The target is an Spx/MgsR family RNA polymerase-binding regulatory protein from Lactococcus, possibly just one domain of it, and the binder is a helical minibinder of 79 residues. All structures and outcomes here are computed, so any statement about binding is a prediction that no experiment has checked.

Target sequence: MIKLFSSTNCSSSKKMKQWLITNKLEFEEISILENTLLKKDILRILSLTETGVEEIISKRSSAYKKLSKIIDFDALTLNSLVELIVQNQKLLRRPLVVDEHRLQVGYNEDDIRKFLPRKVRQLGLITAIENVRIWDQAK

Starting binder sequence: EEEEFEEFSPEELAELGRRAEEYLRAAIERGDLDDPIVKMLKARAREGYRKLFRFLERYLDREEAREYAERVMKIIEAQ

Co-folded model of the target and the binder:
């Protein structure tokens, strides 16, 4: 089951939701309001990152800018950073889309294809390979 | 034969997709530096592991994407 963590005034969240609907993918939408995500949700999202918590923190958010004046984020232990996020969920990048095996942070029209069935992704690979061959020949 | 009047069947598209996946995996496993797909993957790898992994995850399952991203990173390191 896909979970979409979104916010109502975020254009990228709206694009992600519409993409899921258009592609007929079943999902549960969870609105990020007033720290609605549980610690277990945040830990689950972190377990799906490849390089860690930096993938999911919005450094452009006012929450990050405000807290970074008081806290050195680079000096925090992972446990302390997780607790800070639990208590300040406006730090999170939006949207966040997860299923059992995959994480998408933000809207990217190419990267979200990982949620499509493998058969559909294979067809996209045909095009990708051909484009690379054309690029290489042009050099 | 005239192809303007026919479209690929679902079975033909499925086979082409499987072949594309097999080609991708084989090209990485061989590490053929002259192969266009390997050249492109190396370019993404120079932007970092995460960028390479995200590209591969568009097409491969997560565990496969991790495995093949690591293989490409080793190709870069050997140069």
């Amino acid at each position: 089951m896909i979970k979409l963590f979104s916010s109502t005034n975020c254009s990228s969240s709206k694009k992600m939701k519409q993409w899921l609907i258009t592609n007929k993918l079943e999902f549960e939408e969870i609105s990020i309001l007033e720290n609605t995500l549980l610690k277990k949700d945040i830990l689950r999202i972190l377990s799906l990152t490849e390089t860690g918590v930096e993938e999911i923190i919005s450094k452009r958010s006012s929450a990050y800018k405000k807290l970074s004046k008081i806290i050195d984020f680079d000096a925090l232990t992972l446990n302390s950073l997780v607790e800070l996020i639990v208590q300040n969920q406006k730090l999170l990048r939006r949207p966040l889309v997860v299923d059992e095996h995959r994480l998408q942070v933000g809207y990217n029209e190419d990267d979200i294809r990982k949620f499509l069935p493998r058969k559909v992704r294979q067809l996209g690979l045909i095009t990708a390979i051909e484009n690379v061959r054309i690029w290489d020949q042009a050099k | 034969e005239e192809e303007e009047f026919e479209e690929f069947s679902p079975e033909e598209l499925a086979e082409l997709g499987r072949r594309a996946e097999e080609y991708l995996r084989a090209a990485i496993e061989r590490g053929d530096l002259d192969d266009p797909i390997v050249k492109m993957l190396k370019a993404r790898a120079r932007e970092g592991y995460r960028k390479l992994f995200r590209f591969l995850e568009r097409y491969l399952d997560r565990e496969e994407a991790r495995e093949y991203a690591e293989r490409v990173m080793k190709i870069i390191e050997a140069q």

The starting design lies along the target's C-terminal helical region. Binder A20, Y23 and L24 in helix 1, I37 and M40 in helix 2, and Y59 in helix 3 cover a nonpolar strip formed by target L125, I126, A128, I129 and V132. Charge pairs surround it. Binder E21, D61 and E64 gather around target R118, while binder E57 and R58 pair with target K114 and D111. Further out, binder K39 meets target D136, binder R50 meets target E55, and binder R62 and R66 meet target E50.

Each round makes substitutions in the incumbent, the best binder so far, and is judged against it.

## Round 1: positions 18 and 39

With R18→Y/K39→R, predicted affinity is much lower. Binder position 18 only grazes target Q122 with either side chain, and arginine at 39 keeps the salt bridge to target D136. The contacts do not explain the drop, and either substitution could be responsible.

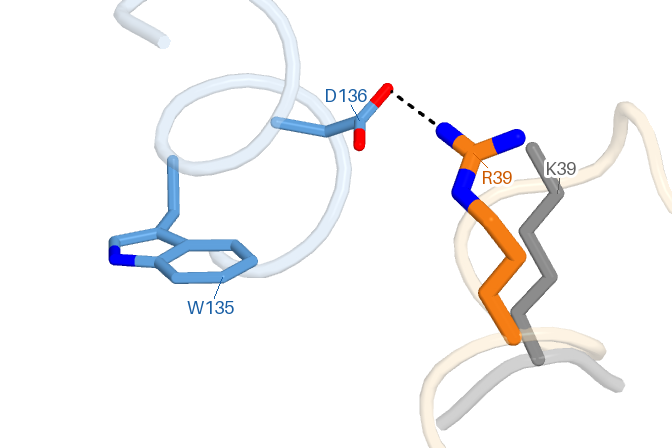
K39→R beside target W135 and D136, with the old side chain gray, the new one orange and target residues blue. Each close-up shows one of several predicted models, with close polar atoms joined by dashes; the discussion ignores those that don't recur across predictions.

## Round 2: positions 59 and 61

Y59→L/D61→W is expected to reduce affinity sharply. Binder Y59 lies across target G124, L125 and A128 and makes a backbone hydrogen bond to R121, whereas leucine keeps only the L125 contact. In the adjoining loop, tryptophan rests against target R118 but cannot replace the aspartate's salt bridges to R118 and R121. Both losses plausibly matter.

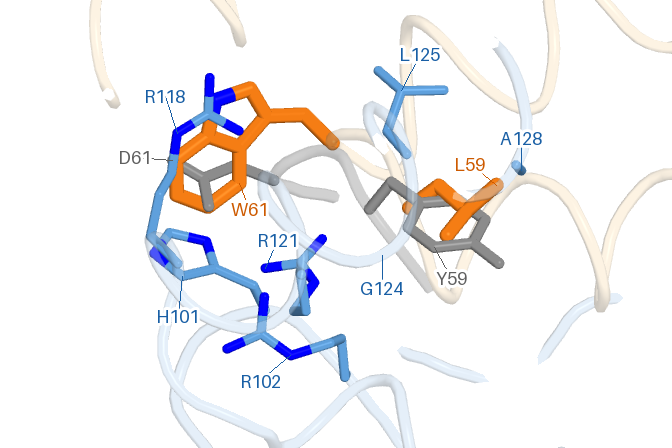
Y59→L/D61→W with target R118, R121, G124, L125 and A128.

## Round 3: positions 23 and 57

The predicted effect of Y23→E/E57→R is negative. Binder position 23 trades nonpolar contact with target I129 for a salt bridge to R133. Arginine at 57 gains a hydrogen bond to the backbone of target H101, but gives up the K114 salt bridge and brings positive charge near R121. The new polar contacts apparently do not repay what is lost.

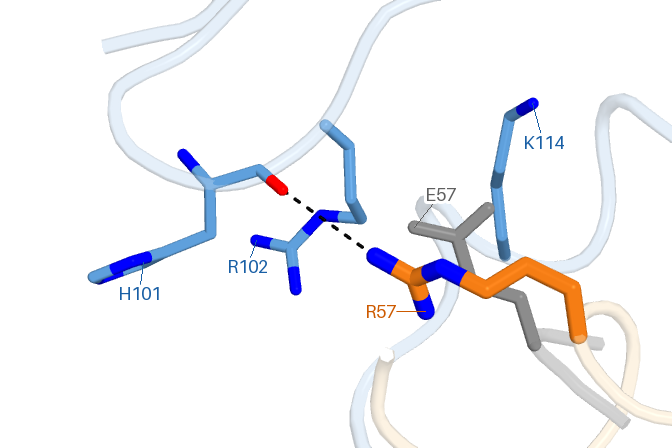
E57→R near target H101, R102 and K114.

## Round 4: position 37

I37→L gives a lower predicted affinity. The binder's isoleucine sits against target V132, while leucine only brushes V132 and I129. The two are the same size and similarly hydrophobic, so the likely difference is shape: moving the branch point loosens the fit.

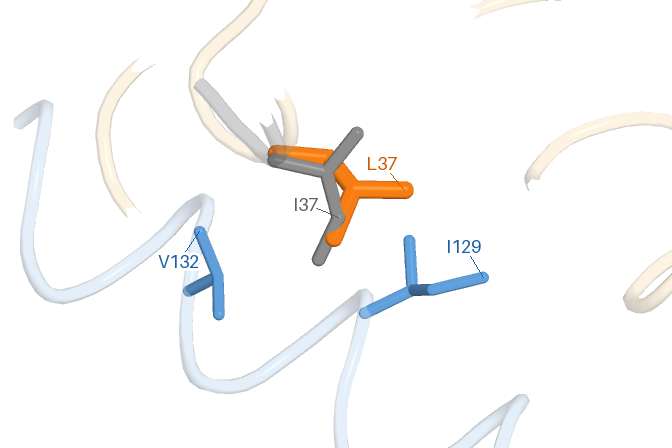
I37→L facing target I129 and V132.

## Round 5: position 21

For E21→M, the predicted effect is strongly negative. Methionine preserves the glutamate's contact with target Q122 and L125, but loses the salt bridge to R118 and the hydrogen bond to Q122. This suggests that the carboxylate is what counts here, and that filling the space is not enough.

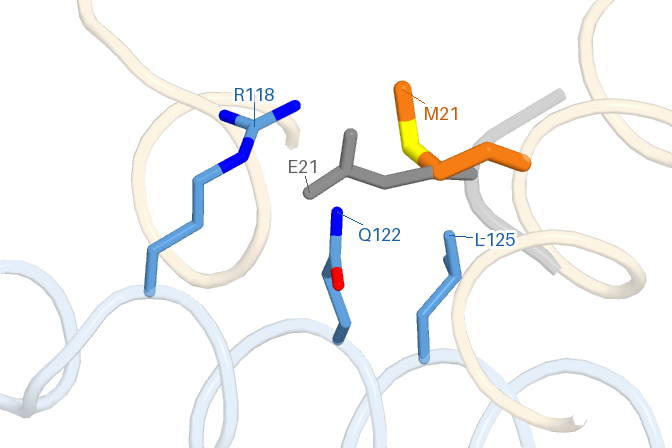
E21→M among target R118, Q122 and L125.

## Round 6: positions 58 and 64

Predicted affinity is far lower after R58→L/E64→D. Binder position 58 gives up target D110 and the salt bridge to D111, and the leucine lies against R113 and K114 instead. Aspartate at 64 keeps the charge but, being one carbon shorter, no longer holds target R118. Their separate costs cannot be told apart.

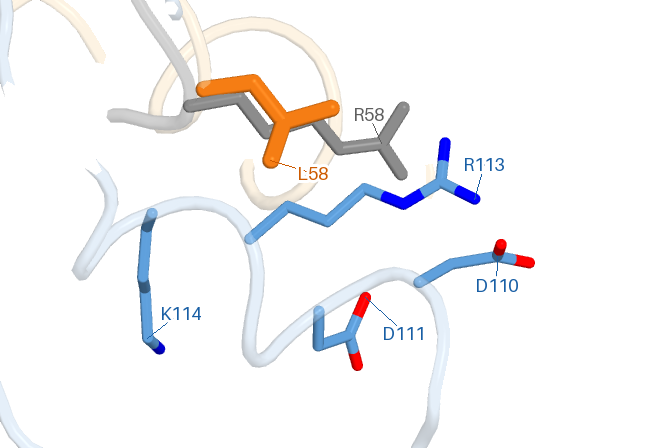
R58→L with target D110, D111, R113 and K114.

## Round 7: position 24

L24→I is expected to reduce affinity greatly. Binder L24 rests on target L125, but the variant cannot be placed reliably on the target, so there are no new contacts to read. A side chain branched next to the backbone may fit this spot poorly, or may suit helix 1 less well.

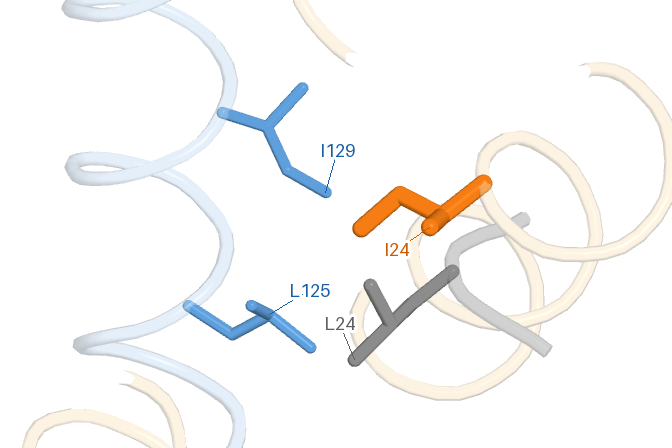
L24→I laid onto the incumbent's pose, with target L125 and I129.

## Round 8: positions 10 and 50

P10→E/R50→L has a negative predicted effect. Binder position 10, previously off the interface, gains a salt bridge to target K119. Leucine at binder position 50 loses the salt bridge to target E55 but lies against target E50, T51 and E55. The bridge from binder K39 to target D136 also disappears. Neither substitution can be singled out as the cause.

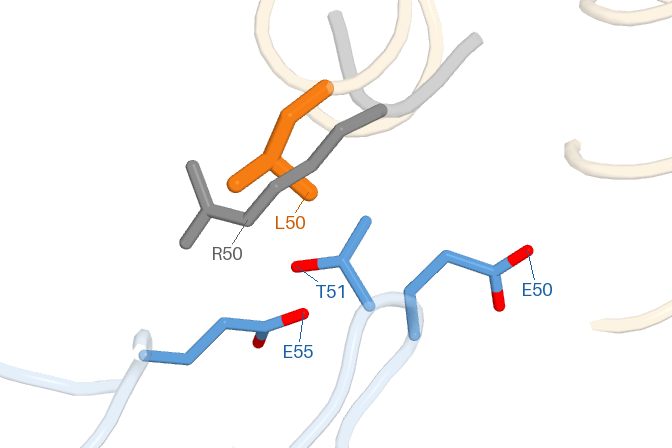
R50→L beside target E50, T51 and E55.

## Round 9: position 52

With L52→V, predicted affinity is higher, and this variant becomes the incumbent. Neither side chain has a lasting contact with the target. Elsewhere, binder R54 now touches target D111, while binder L13 leaves target L123 and binder E21 leaves L125. The smaller residue may alter how helix 3 settles within the binder, but the contacts offer no clear explanation.

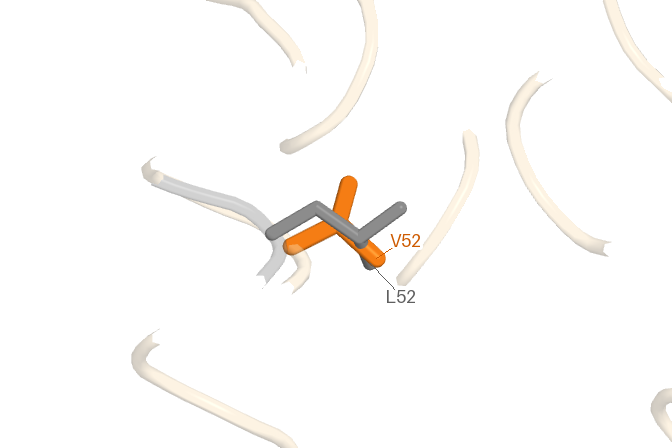
L52→V, with no target residue close enough to be drawn.

## Round 10: positions 37 and 58

On the new V52 background, I37→L/R58→Q is expected to reduce affinity. Leucine again makes only glancing contact with target V132. Glutamine reaches target D110 and R113 but, lacking a charge, cannot form the salt bridge to D111. Since I37→L was unfavorable alone in round 4, the glutamine's share is uncertain.

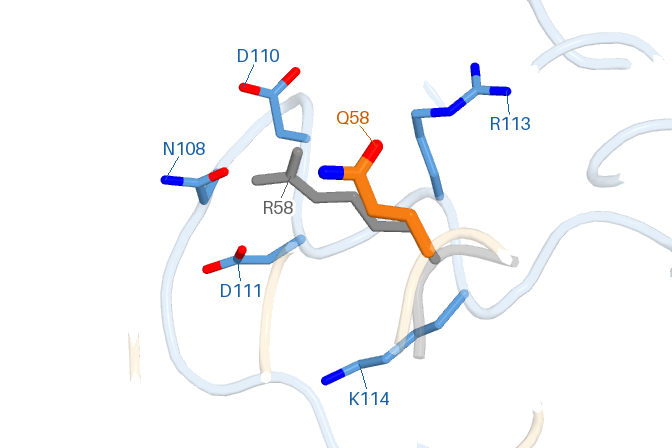
R58→Q near target D110, D111, R113 and K114.

## Round 11: position 21

E21→R makes predicted affinity much lower. The salt bridge to target R118 gives way to two positive charges close together, and the hydrogen bond to Q122 goes too. Methionine, which is neutral, also fared badly, so losing the glutamate's interactions is the likely common cause, with repulsion a possible extra cost.

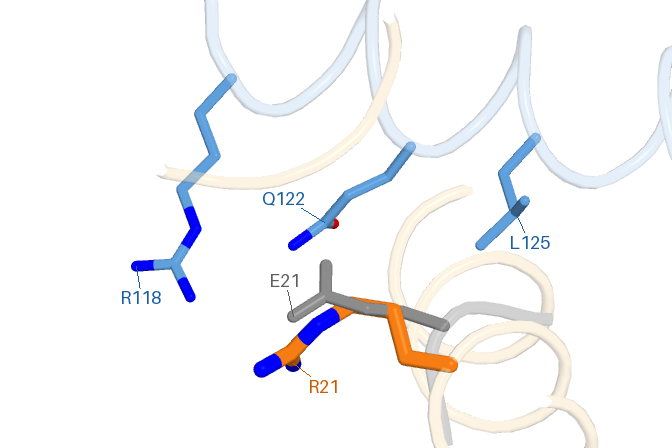
E21→R with target R118, Q122 and L125.

## Round 12: position 59

Y59→F leaves predicted affinity essentially unchanged, and the incumbent keeps its tyrosine. Phenylalanine covers the same target residues, G124, L125 and A128, and the backbone hydrogen bond to R121 survives. The hydroxyl therefore seems dispensable, with the flat ring doing the side chain's work.

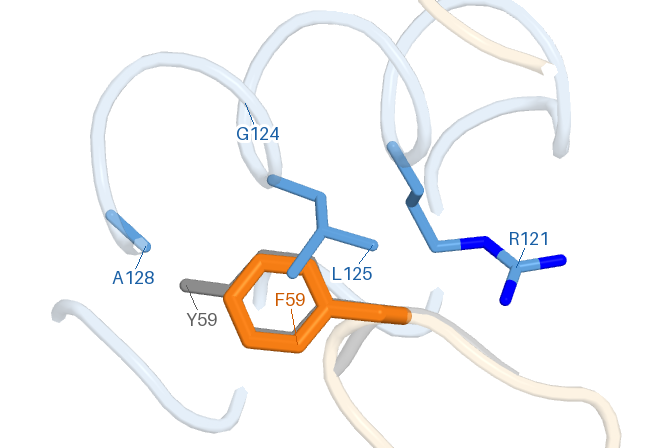
Y59→F against target R121, G124, L125 and A128.

## Round 13: positions 58 and 64

The predicted effect of R58→W/E64→K is large and negative. No dependable arrangement of the complex emerges, so the reasoning rests on the old contacts. Tryptophan cannot supply the charge that pairs with target D111, and lysine puts a positive group where the binder's glutamate paired with target R118. Either could be damaging.

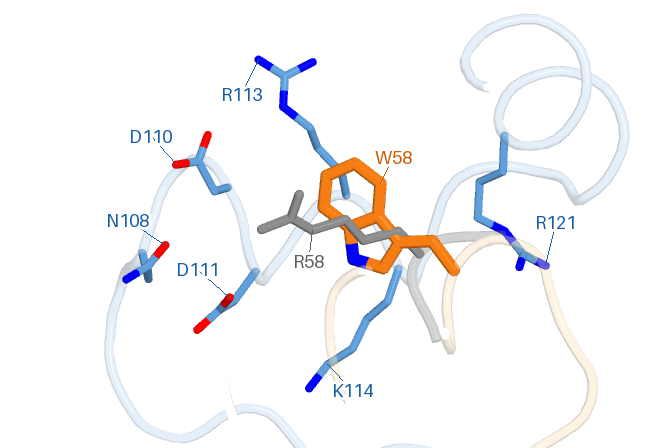
R58→W amid target D110, D111, R113 and K114.

## Round 14: position 20

Predicted affinity is considerably lower for A20→P. Proline still touches target L125 and I126, as alanine does, although binder K39 and M40 lose contact with target W135. The trouble probably lies in the binder's backbone: proline has no amide hydrogen to donate and tends to distort a helix when placed in its middle.

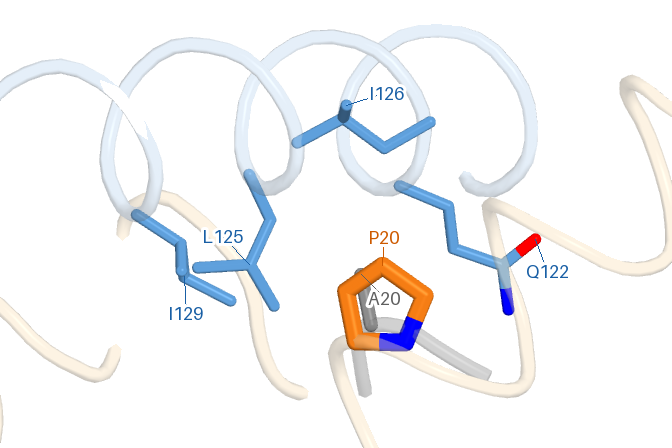
A20→P facing target Q122, L125, I126 and I129.

## Round 15: position 37

I37→W has a roughly neutral predicted effect, so the incumbent stays. The large ring keeps target V132 and extends over L125, A128 and I129, while binder P36 loses target D136 and binder Y49 loses a hydrogen bond to target E50. There is evidently room here, but extra coverage brings no net predicted gain. Isoleucine and tryptophan both hold V132 firmly, which may be what separates them from leucine.

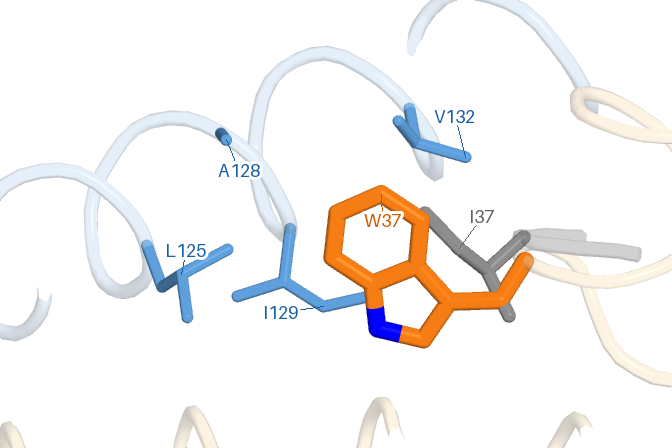
I37→W over target L125, A128, I129 and V132.

## Round 16: positions 20 and 36

A20→V/P36→Y is expected to reduce affinity severely. The variant's position on the target is too uncertain to interpret. In the incumbent, binder A20 nestles against target L125 and I126, and binder P36, at the start of helix 2, meets V132, R133 and D136. Added bulk could crowd either site.

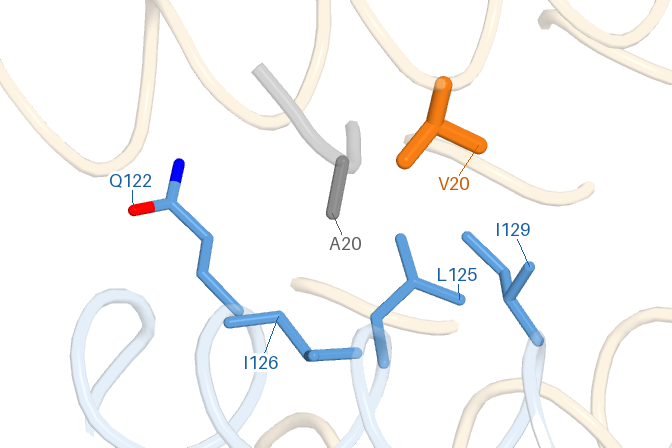
A20→V laid onto the incumbent's pose, with target Q122, L125, I126 and I129.

## Round 17: positions 36 and 59

With P36→I/Y59→L, predicted affinity is far lower. The modelling yields no trustworthy placement. The pair removes both the proline that may help start helix 2 and the ring covering target G124, L125 and A128. Leucine at 59 also featured in round 2, which casts suspicion on it, but it is never tested alone.

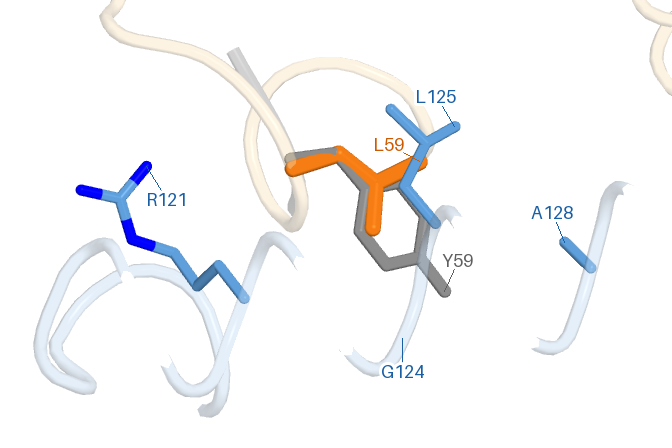
Y59→L with target R121, G124, L125 and A128.

## Round 18: positions 40 and 50

M40→H/R50→L is expected to enhance affinity, and both substitutions are carried forward. Histidine keeps the methionine's contacts with target V132 and W135, offering a ring beside the tryptophan. Leucine gives up target T51 and the E55 salt bridge but lies against target E50 and E55. Binder Y49 also closes onto target E50 and binder K39 onto D136, while binder R54 loses D111.

R50→L was part of an unfavorable pair in round 8, but both its partner and the background differ here. Neither substitution can take sole credit.

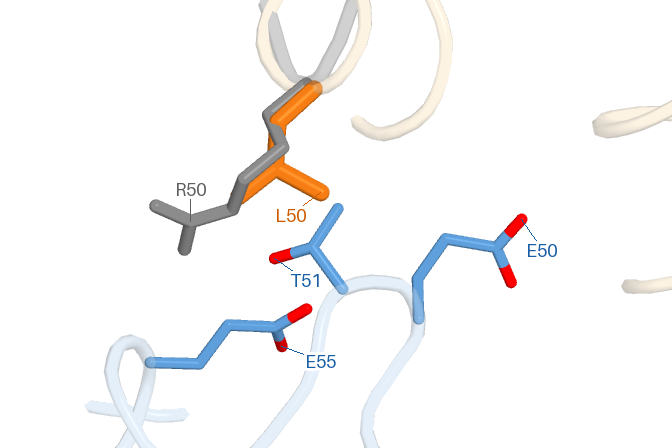
R50→L next to target E50, T51 and E55.

## The final design

The best design overall carries M40→H/R50→L/L52→V. Its predicted affinity is higher than that of the start, and its interface is modelled with confidence.

Final binder sequence: EEEEFEEFSPEELAELGRRAEEYLRAAIERGDLDDPIVKHLKARAREGYLKVFRFLERYLDREEAREYAERVMKIIEAQ

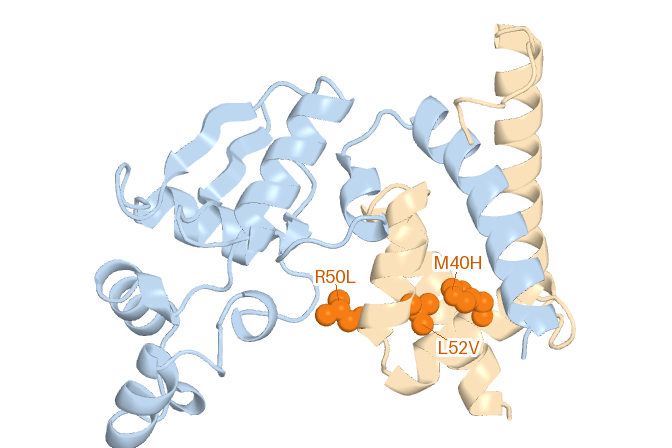
The final complex, with the target pale blue, the binder pale orange and the side chains that differ from the start as orange spheres.

## What the target wants

The predictions favor a close nonpolar fit along the target helix from L125 to W135. On the binder, that means alanine at 20, leucine at 24, an aromatic ring at 59 (tyrosine or phenylalanine), and isoleucine or tryptophan at 37. Proline at 20, isoleucine at 24 and leucine at 37 are each disfavored on their own. Binder Y23 and P36 also line this strip and seem worth keeping, though they are only changed in pairs.

Around the strip, the predictions favor complementary charge. The clearest case is binder E21 facing target R118 and Q122, where both methionine and arginine are costly. Paired substitutions give weaker support for keeping binder D61 and E64 at R118, E57 at K114 and R58 at D111. Binder K39 at target D136, and binder R62 and R66 at target E50, retain their salt bridges in the final model.

Not every salt bridge is needed, since leucine at binder position 50 is favored together with histidine at 40, and valine at 52 helps without touching the target. What the predictions argue against is stripping acidic groups from around target R118, disturbing the binder's helix 1, and assuming that a similar side chain or a larger contact area will improve the fit.